# Shaping a nanobody against 7,8-dihydroneopterin aldolase

A single cysteine, set among the alanines of two helices and bordered by acidic side chains, marked the site examined on 7,8-dihydroneopterin aldolase from Brevundimonas. The binder was a nanobody of 119 residues. All structures and binding outcomes described here were predicted by computer, and none was measured.

Target sequence: MRFERLDVFVRGLEVEAGIGVYDHEQGRLQRLVIDVTLALEPRPIEKLGDTINYETVAEAAHAIAAEGHVGLVETFAERLARACLEDGRVRRATVRIEKPGALNAVAAPGCEIVLAR

Starting nanobody: EVQLVESGGGLVQPGGSLRLSCAASGFSFTYHIMSWVRQAPGKGLEWVATIRAVGGRTDYVDSVKGRFTISRDNAKKSLYLQMNSLRAEDTAVYYCAKIRLIGGEISSRGQGTLVTVSS

The two are predicted to dock like this:
Amino acid sequence: MRFERLDVFVRGLEVEAGIGVYDHEQGRLQRLVIDVTLALEPRPIEKLGDTINYETVAEAAHAIAAEGHVGLVETFAERLARACLEDGRVRRATVRIEKPGALNAVAAPGCEIVLAR
Amino acid sequence: EVQLVESGGGLVQPGGSLRLSCAASGFSFTYHIMSWVRQAPGKGLEWVATIRAVGGRTDYVDSVKGRFTISRDNAKKSLYLQMNSLRAEDTAVYYCAKIRLIGGEISSRGQGTLVTVSS
Repeated sequence: MRFERLDVFVRGLEVEAGIGVYDHEQGRLQRLVIDVTLALEPRPIEKLGDTINYETVAEAAHAIAAEGHVGLVETFAERLARACLEDGRVRRATVRIEKPGALNAVAAPGCEIVLAR
Repeated sequence: EVQLVESGGGLVQPGGSLRLSCAASGFSFTYHIMSWVRQAPGKGLEWVATIRAVGGRTDYVDSVKGRFTISRDNAKKSLYLQMNSLRAEDTAVYYCAKIRLIGGEISSRGQGTLVTVSS
């Protein structure tokens, strides 16, 4: 018997960020809702250091927002996913970002980036 | 590769001051919580101070509160420790430490810089 899969995740992380390429988006902050799923090397979790710490992932997301305005949500998602993959135990990082409050019939436009080793 | 290079250690008299610096490269410094840890002769590692990635929030071990100040410069990818009112018990090798995103523990540290507080 062996572990086949170990995913750890944070869902619903809210971040205020300058985001978007349109003129009406400049100079203001928008609420982003972020889901992060990290596929780890599959093995038993025996201690706190073996699983996700949502505070450190949230800090990374807030730091990306604090760097300044980001044109595309895809860019924001890529930066966060790359930061997560700097940890050698992370095999794959999935970052989904939504911009709630769609102007049309869309509940929340967004993107999902999957980066892997 | 992750590199953390500490500097600024030396010999100082009790009551004196030193400022430690740490140059970081090879990782997303601005996205990580950073810490200083130290190791006195013959002892294990002791956490000294932590600074969050955003907002400048800091935390310190009780024995250094009011005397040490951790700071960072994200544009220079540098971490600092201002140490004032130094005491003999502060004698240790000081390490700059990166806090990992999984588990929130130290993932990397540098070679260290020696601080000796002696008359």

Residues are numbered sequentially along each chain, without an antibody numbering scheme. Each candidate was made from, and compared with, the best design up to that point, called the parent sequence.

## The CDR3 loop and its neighbors

Glu105Asp, in the binder's CDR3, improved predicted binding. The starting nanobody could not be placed reliably on the target, whereas this candidate took up a defined position with Asp105 against target Gly49. The change kept the negative charge and removed one methylene group. A shorter side chain may have fitted more easily, although there were no earlier contacts to compare. Asp105 was carried forward.

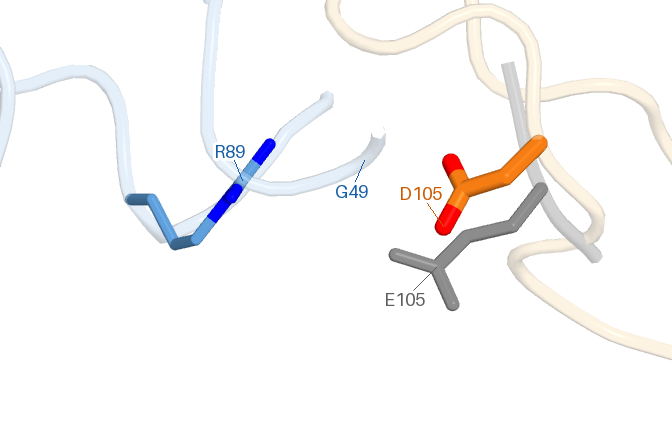
Glu105Asp near target Gly49 and Arg89, with the old side chain in gray, the new one in orange and target residues in blue. These views use one predicted model apiece and draw its polar contacts as dashes; some don't hold up in repeat predictions, and the text doesn't count them.

With Ala53Pro in CDR2 and Leu101Val in CDR3, predicted binding came out weaker than for the parent sequence. Binder Ala53 had rested on target Glu59 and hydrogen-bonded to it through the backbone, while Leu101 had covered target Thr56, Ala60, Ala83 and Cys84. The candidate had no dependable placement. Valine may have been too short for that largely nonpolar patch, but the pair did not separate the two effects, and it was set aside.

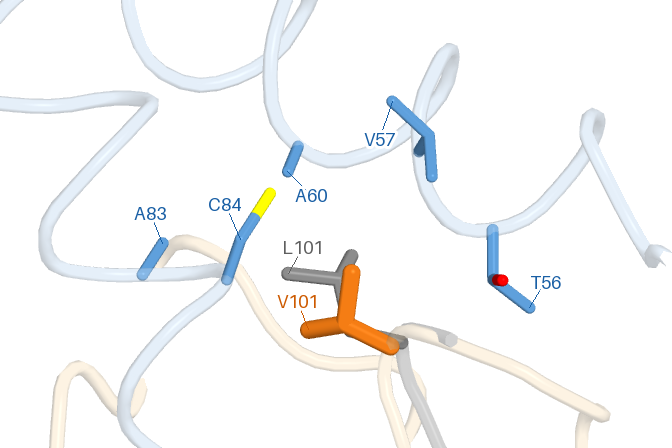
Leu101Val beside target Thr56, Val57, Ala60, Ala83 and Cys84.

Thr30Glu, in CDR1, was evaluated for its effect on binding, and the prediction was strongly unfavorable. Binder Thr30 had only grazed target Ala63 and Glu67, yet its replacement left no well-defined complex. A new carboxylate so near Glu67 could have been repelled.

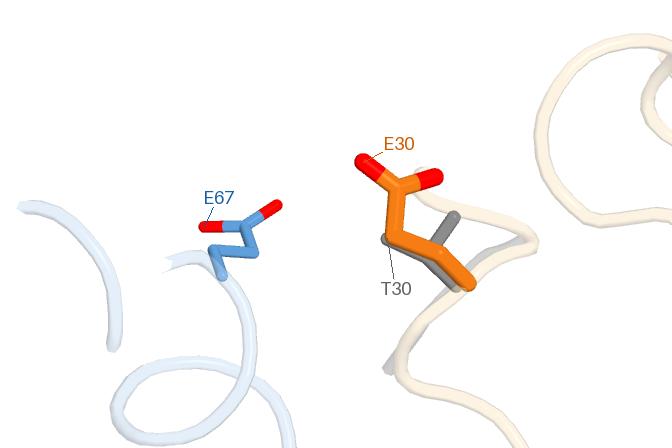
Thr30Glu near target Glu67, with the variant overlaid on the earlier design's pose.

Once Ala53Lys and Leu101Asn were made, the binder was expected to grip the target far more loosely than the parent sequence did. Its position became uncertain, and with it the contacts to target Glu59 and the patch around Cys84. Lysine might in principle have paired with Glu59, but asparagine brought a polar amide to a surface that leucine had covered with hydrocarbon. Burying an amide without partners is costly, though either change could have been responsible.

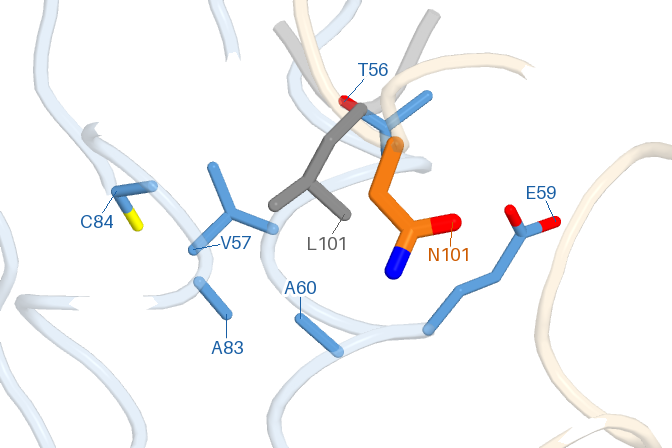
Leu101Asn among target Thr56, Val57, Glu59, Ala60, Ala83 and Cys84.

## CDR1 along the helices

When introduced into this binder, Thr30Tyr severely impaired predicted binding. Threonine's light touch on target Ala63 and Glu67 gave way to an unresolved complex. Since neutral tyrosine and charged glutamate both fared badly, repulsion could not be the whole explanation. Both are larger than threonine, which suggested that the position had little room or that threonine supported the loop's shape.

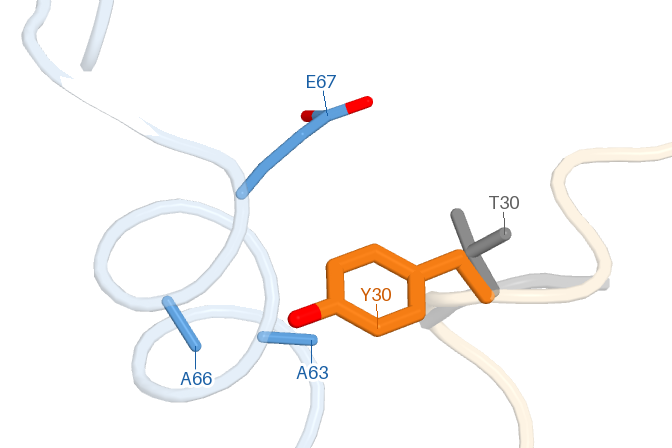
Thr30Tyr beside target Ala63, Ala66 and Glu67.

The computed effect of Tyr31His in CDR1 with Gly104Asp in CDR3 was to reduce binding greatly. Binder Tyr31 had lain across target Ala60, Ala63, Ile64 and Ala83 and hydrogen-bonded to Glu67, while Gly104 had brushed target Asn53 and Thr56. No convincing arrangement remained. Histidine may have lacked the reach of tyrosine, or aspartate may have strained a turn suited to glycine.

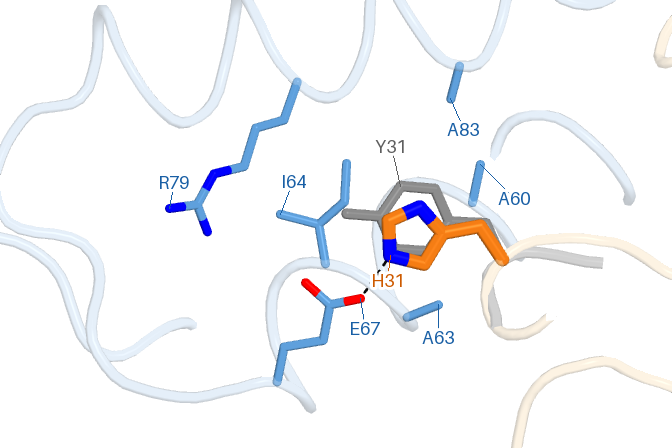
Tyr31His with target Ala60, Ala63, Ile64, Glu67, Arg79 and Ala83.

## CDR3 between the helices and loops

Leu101Met with Gly103Leu sharply weakened predicted binding. In the parent sequence, Leu101 had occupied the nonpolar patch and the backbone of Gly103 had hydrogen-bonded to target Asn53. The candidate found no settled position. Methionine preserved hydrophobicity but added flexibility, and leucine put bulk where there had been no side chain. Either could have disturbed the fit.

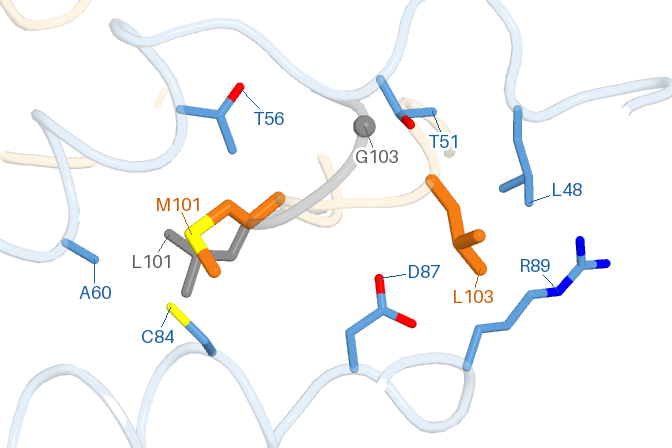
Leu101Met and Gly103Leu among target residues including Thr51, Thr56, Cys84 and Arg89.

With Asp105His, modelled binding came out far weaker than for the parent sequence. Aspartate had rested against target Gly49, whereas the histidine candidate could not be positioned with confidence. The change both removed a negative charge and introduced a ring, and the old contact did not reveal which mattered.

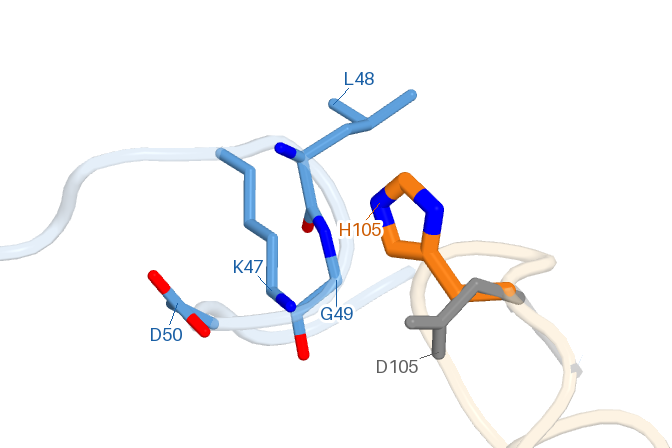
Asp105His overlaid on the earlier design's pose, near target Lys47, Leu48, Gly49 and Asp50.

Arg100Gly and Leu101Phe were evaluated together, and the predicted effect on binding was favorable. Binder Arg100 had pressed against target Arg89, bringing two positive charges together. Gly100 instead made a backbone hydrogen bond to target Thr56. Phe101 covered the same patch as leucine, extended to target Val57, and formed backbone hydrogen bonds with target Asn53 and Asp87.

Elsewhere, binder Phe27 and His32 settled on target Glu86, and binder Ile33 on Thr56. CDR2 gave up some contacts, including the salt bridge from its Arg52 to target Glu59. Relief of repulsion and fuller packing were both plausible causes, and neither could be credited alone. Both changes joined Asp105 in the parent sequence.

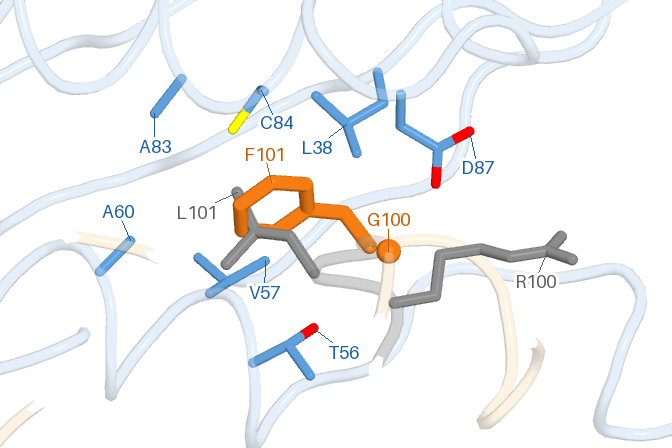
Arg100Gly and Leu101Phe with target Leu38, Thr56, Val57, Ala60, Ala83, Cys84 and Asp87.

Once Phe27Asn in CDR1 and Asp105Trp were made, the binder was predicted to hold the target much more loosely. In the new parent sequence, Phe27 had leaned on target Glu86 and Asp105 had formed a salt bridge with target Arg89. The candidate lacked both the ring and the charge behind these contacts and adopted no clear binding mode. Tryptophan's bulk may have added to the cost.

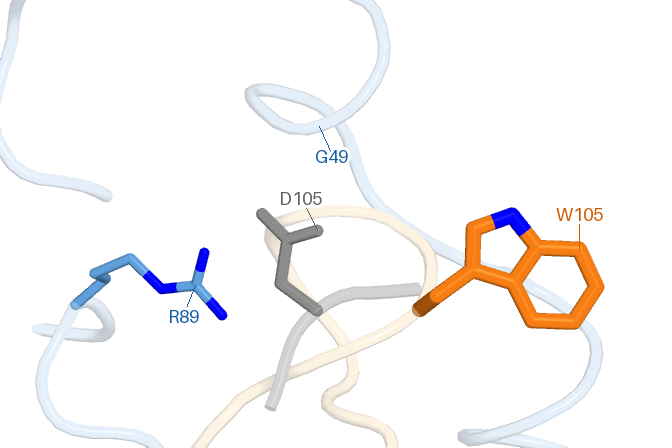
Asp105Trp near target Gly49 and Arg89.

When introduced into CDR3, Ile99Leu had essentially no effect on predicted binding. Leucine lay more fully against target Thr56, which isoleucine had only skimmed, and binder Ile102 shifted from target Thr51 to Leu38. The two isomers apparently served about equally well, and Ile99 was retained.

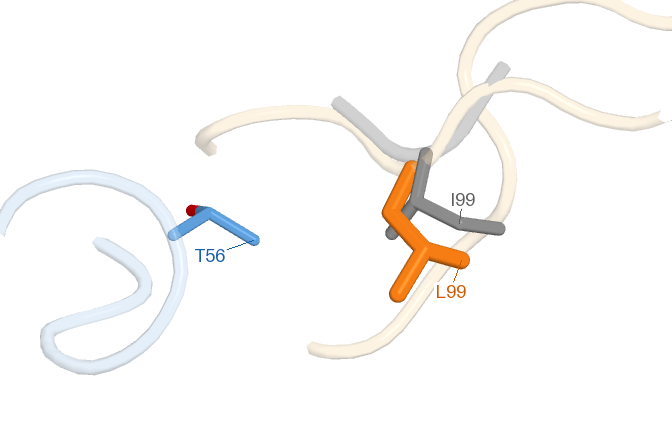
Ile99Leu beside target Thr56.

## CDR2 on the helical face

The modelled effect of Ala53Pro, relative to the parent sequence, was to improve binding. Alanine's backbone hydrogen bond to target Glu59 gave way to packing of the proline ring on Glu59 and Ala63. Binder Val54 traded contacts with target Glu59 and His62 for Ala66, while binder Ile33 reached target Glu55 and binder Ile102 moved from Thr51 to Leu38.

Proline cannot donate a backbone hydrogen bond, but its nonpolar surface and rigidity may have more than compensated. The result also cast suspicion on valine in the earlier Ala53Pro and Leu101Val pair, although the parent sequence had since changed. Pro53 was carried forward.

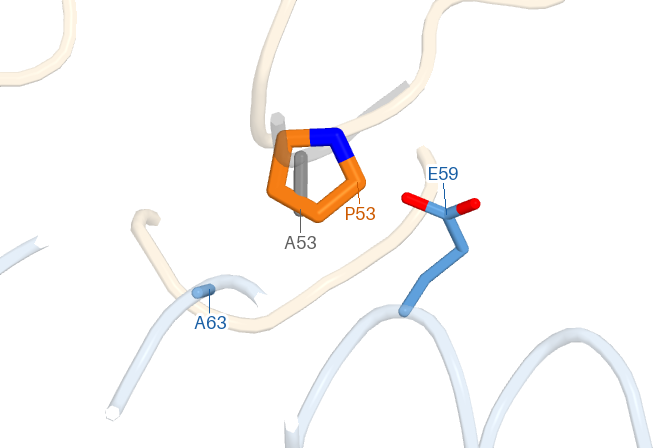
Ala53Pro against target Glu59 and Ala63.

## Around target Glu86 and Asp87

Phe27Lys weakened predicted binding. Phenylalanine had lain against target Glu86, but lysine made no persistent contact despite its complementary charge. Binder Ser28 lost its backbone hydrogen bond to Glu86, and His32 lost its packing there. Binder Lys98 exchanged a hydrogen bond to the Glu86 backbone for a salt bridge, apparently without making up the loss. The ring may have helped organize CDR1.

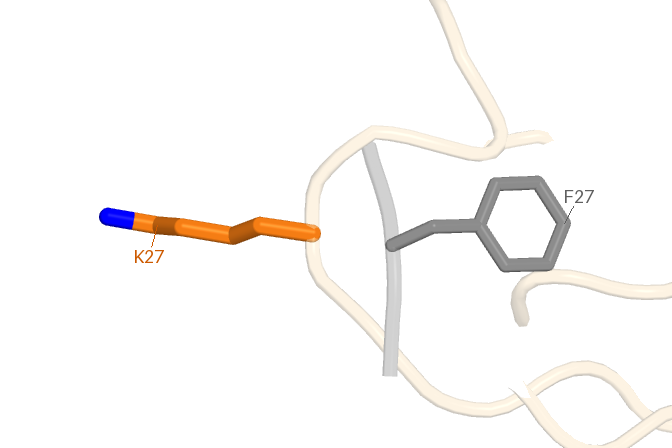
Phe27Lys with the old binder overlaid on the new pose and no target residue near enough to draw.

With Ser107Asn, in CDR3, computed binding came out about equal to that of the parent sequence. Serine had scarcely reached target Asp87 and Arg89. Asparagine packed against Asp87 and hydrogen-bonded to it, and binder Phe101 and Ile102 also gained contacts there. However, the salt bridge from binder Asp105 to Arg89 disappeared, so gains and losses may have cancelled. Ser107 stayed.

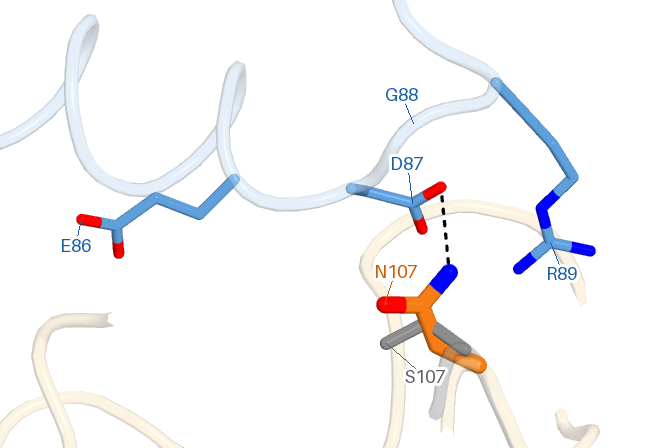
Ser107Asn beside target Glu86, Asp87, Gly88 and Arg89.

Phe27Glu was assessed for its effect on binding, and the prediction was strongly unfavorable. Glutamate hardly met target Glu86, and binder Ser28 and His32 lost the same contacts as with lysine. Binder Tyr31 also left target Ala83, and new contacts from binder Val2, Ser28 and Thr30 did not compensate. Losses with either charge pointed to the value of the ring, while repulsion from Glu86 could explain the larger penalty here.

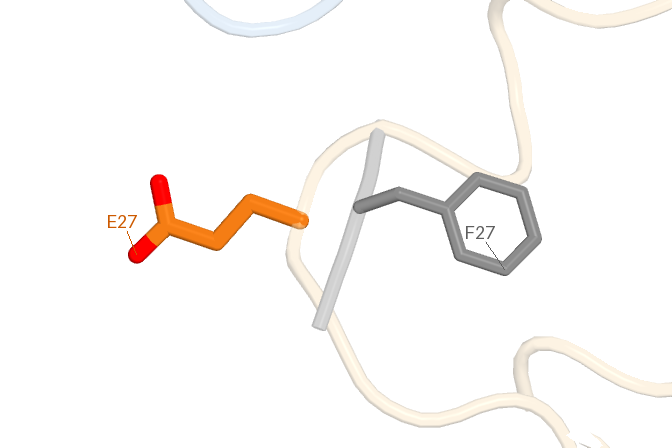
Phe27Glu with the old binder overlaid on the new pose and no target residue within drawing range.

Once Phe27Leu and Phe101Leu were made, the expected grip was far looser than that of the parent sequence. Leu27 still touched target Glu86. Leu101 kept the backbone hydrogen bonds and met target Leu38 and Asp87, but no longer covered Val57, Ala60 or Ala83. Binder Ile102 also withdrew from target Leu38 and Val90. Hydrophobicity alone therefore seemed insufficient at one or both positions, where a broad, flat ring may have fitted better.

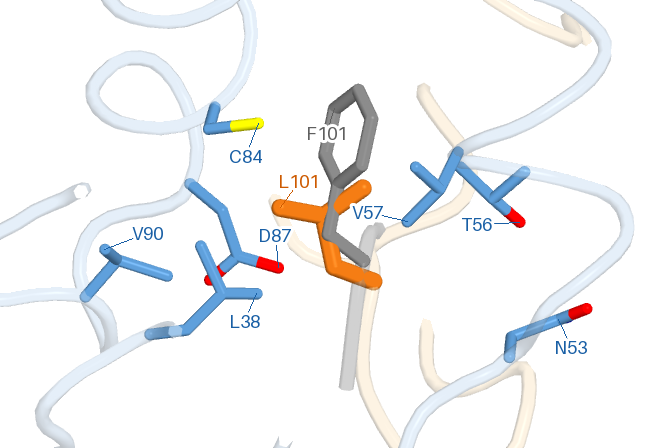
Phe101Leu among target Leu38, Asn53, Thr56, Val57, Cys84, Asp87 and Val90.

## The pocket and rim near target Arg89

When introduced together, Arg52Gly in CDR2 and Ile102Leu in CDR3 greatly impaired modelled binding. Binder Arg52 had formed a salt bridge with target Glu55 and lain along Glu59. Binder Ile102 had nestled among target Leu38, Leu40, Asp50, Arg89 and Val90. The candidate yielded no reliable complex, which could have reflected the lost charge pair, leucine's different branching, or both.

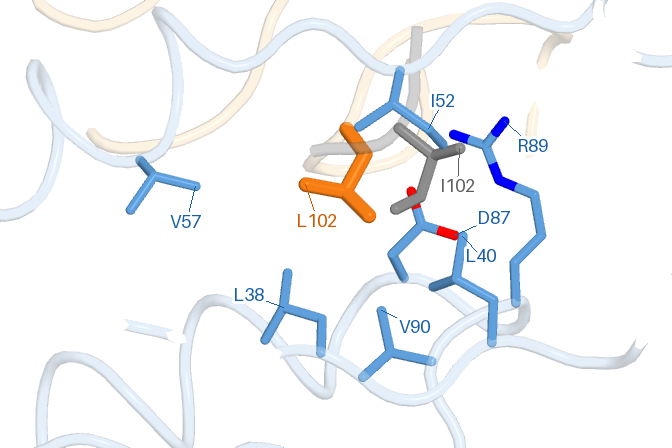
Ile102Leu among target Leu38, Leu40, Ile52, Val57, Asp87, Arg89 and Val90.

What Ile102Glu did to predicted binding was to reduce it steeply. Isoleucine had filled a largely hydrophobic pocket while its backbone hydrogen-bonded to target Arg89, and with glutamate the binder had no definite placement. This single change isolated the position. The likely cost was burial of a charge beside target Leu38, Leu40 and Val90, with acidic Asp50 nearby.

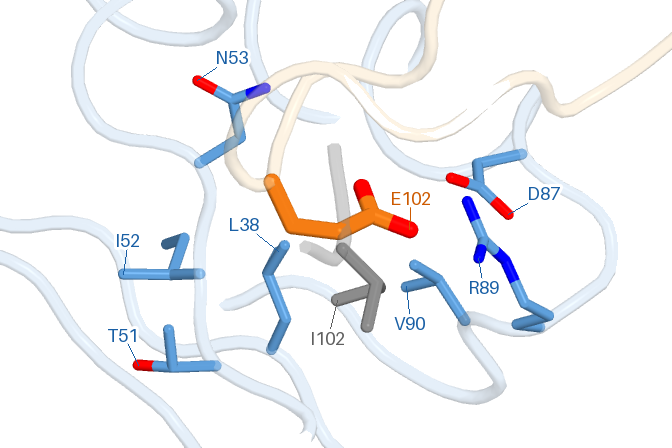
Ile102Glu overlaid on the earlier design's pose, with target residues including Leu38, Asp87, Arg89 and Val90.

Asp105Gln had no appreciable effect on predicted binding. The salt bridge to target Arg89 dwindled to a glancing contact, while binder Ile102 gained a backbone hydrogen bond to target Asp87. Negative charge thus appeared dispensable in this parent sequence, and the histidine and tryptophan candidates may have suffered from their rings. The contacts did not explain why glutamine was tolerated when similarly sized glutamate had trailed aspartate in the starting background. Asp105 was retained.

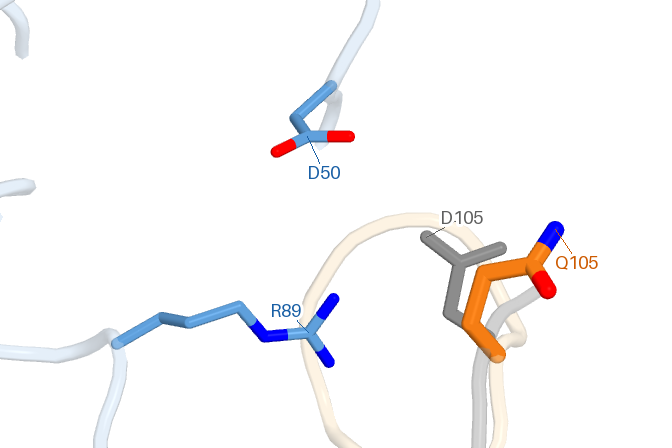
Asp105Gln near target Asp50 and Arg89.

## The assembled interface

The best design combined Ala53Pro, Arg100Gly, Leu101Phe and Glu105Asp. Its predicted binding ranked far above that of the starting nanobody, although the modelled interface carried only moderate confidence.

Final nanobody: EVQLVESGGGLVQPGGSLRLSCAASGFSFTYHIMSWVRQAPGKGLEWVATIRPVGGRTDYVDSVKGRFTISRDNAKKSLYLQMNSLRAEDTAVYYCAKIGFIGGDISSRGQGTLVTVSS

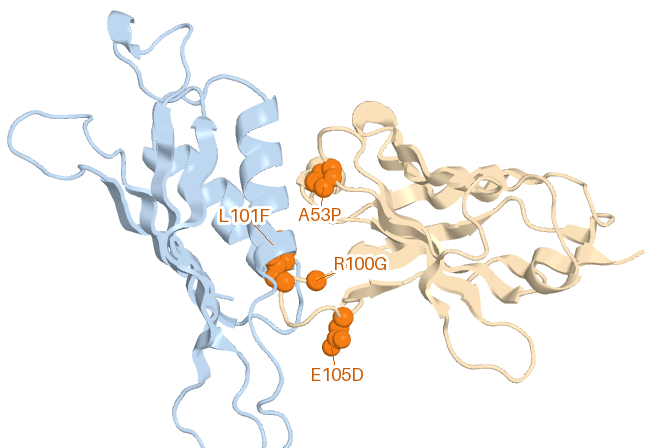
The final complex, with the target in pale blue, the binder in pale orange and side chains differing from the start as orange spheres.

The predictions favored a binder centered on two hydrophobic CDR3 residues: aromatic Phe101 over target Thr56, Val57, Ala60, Ala83 and Cys84, and branched Ile102 beside target Leu38, Leu40 and Val90. Glycines at binder positions 100 and 103 flanked this pair and hydrogen-bonded to the target through their backbones. Aspartate suited position 105, with glutamine about as good.

In CDR1, they favored the ring of Phe27 against target Glu86, a small threonine at position 30, and Tyr31 across the helices. In CDR2, they favored compact Pro53, with binder Arg52 and Arg57 pairing with target Glu55 and Glu59. The evidence for binder positions 31, 52, 100, 101, 103 and 104 came from paired changes, and Arg57 was never varied, so those preferences were less certain.

The predictions argued against either charge at binder position 27, larger side chains at 30, an acid at 102 and rings at 105. More tentatively, they disfavored a smaller or polar residue at 101, side chains in place of the glycines at 103 and 104, and a positive charge at 100 facing target Arg89.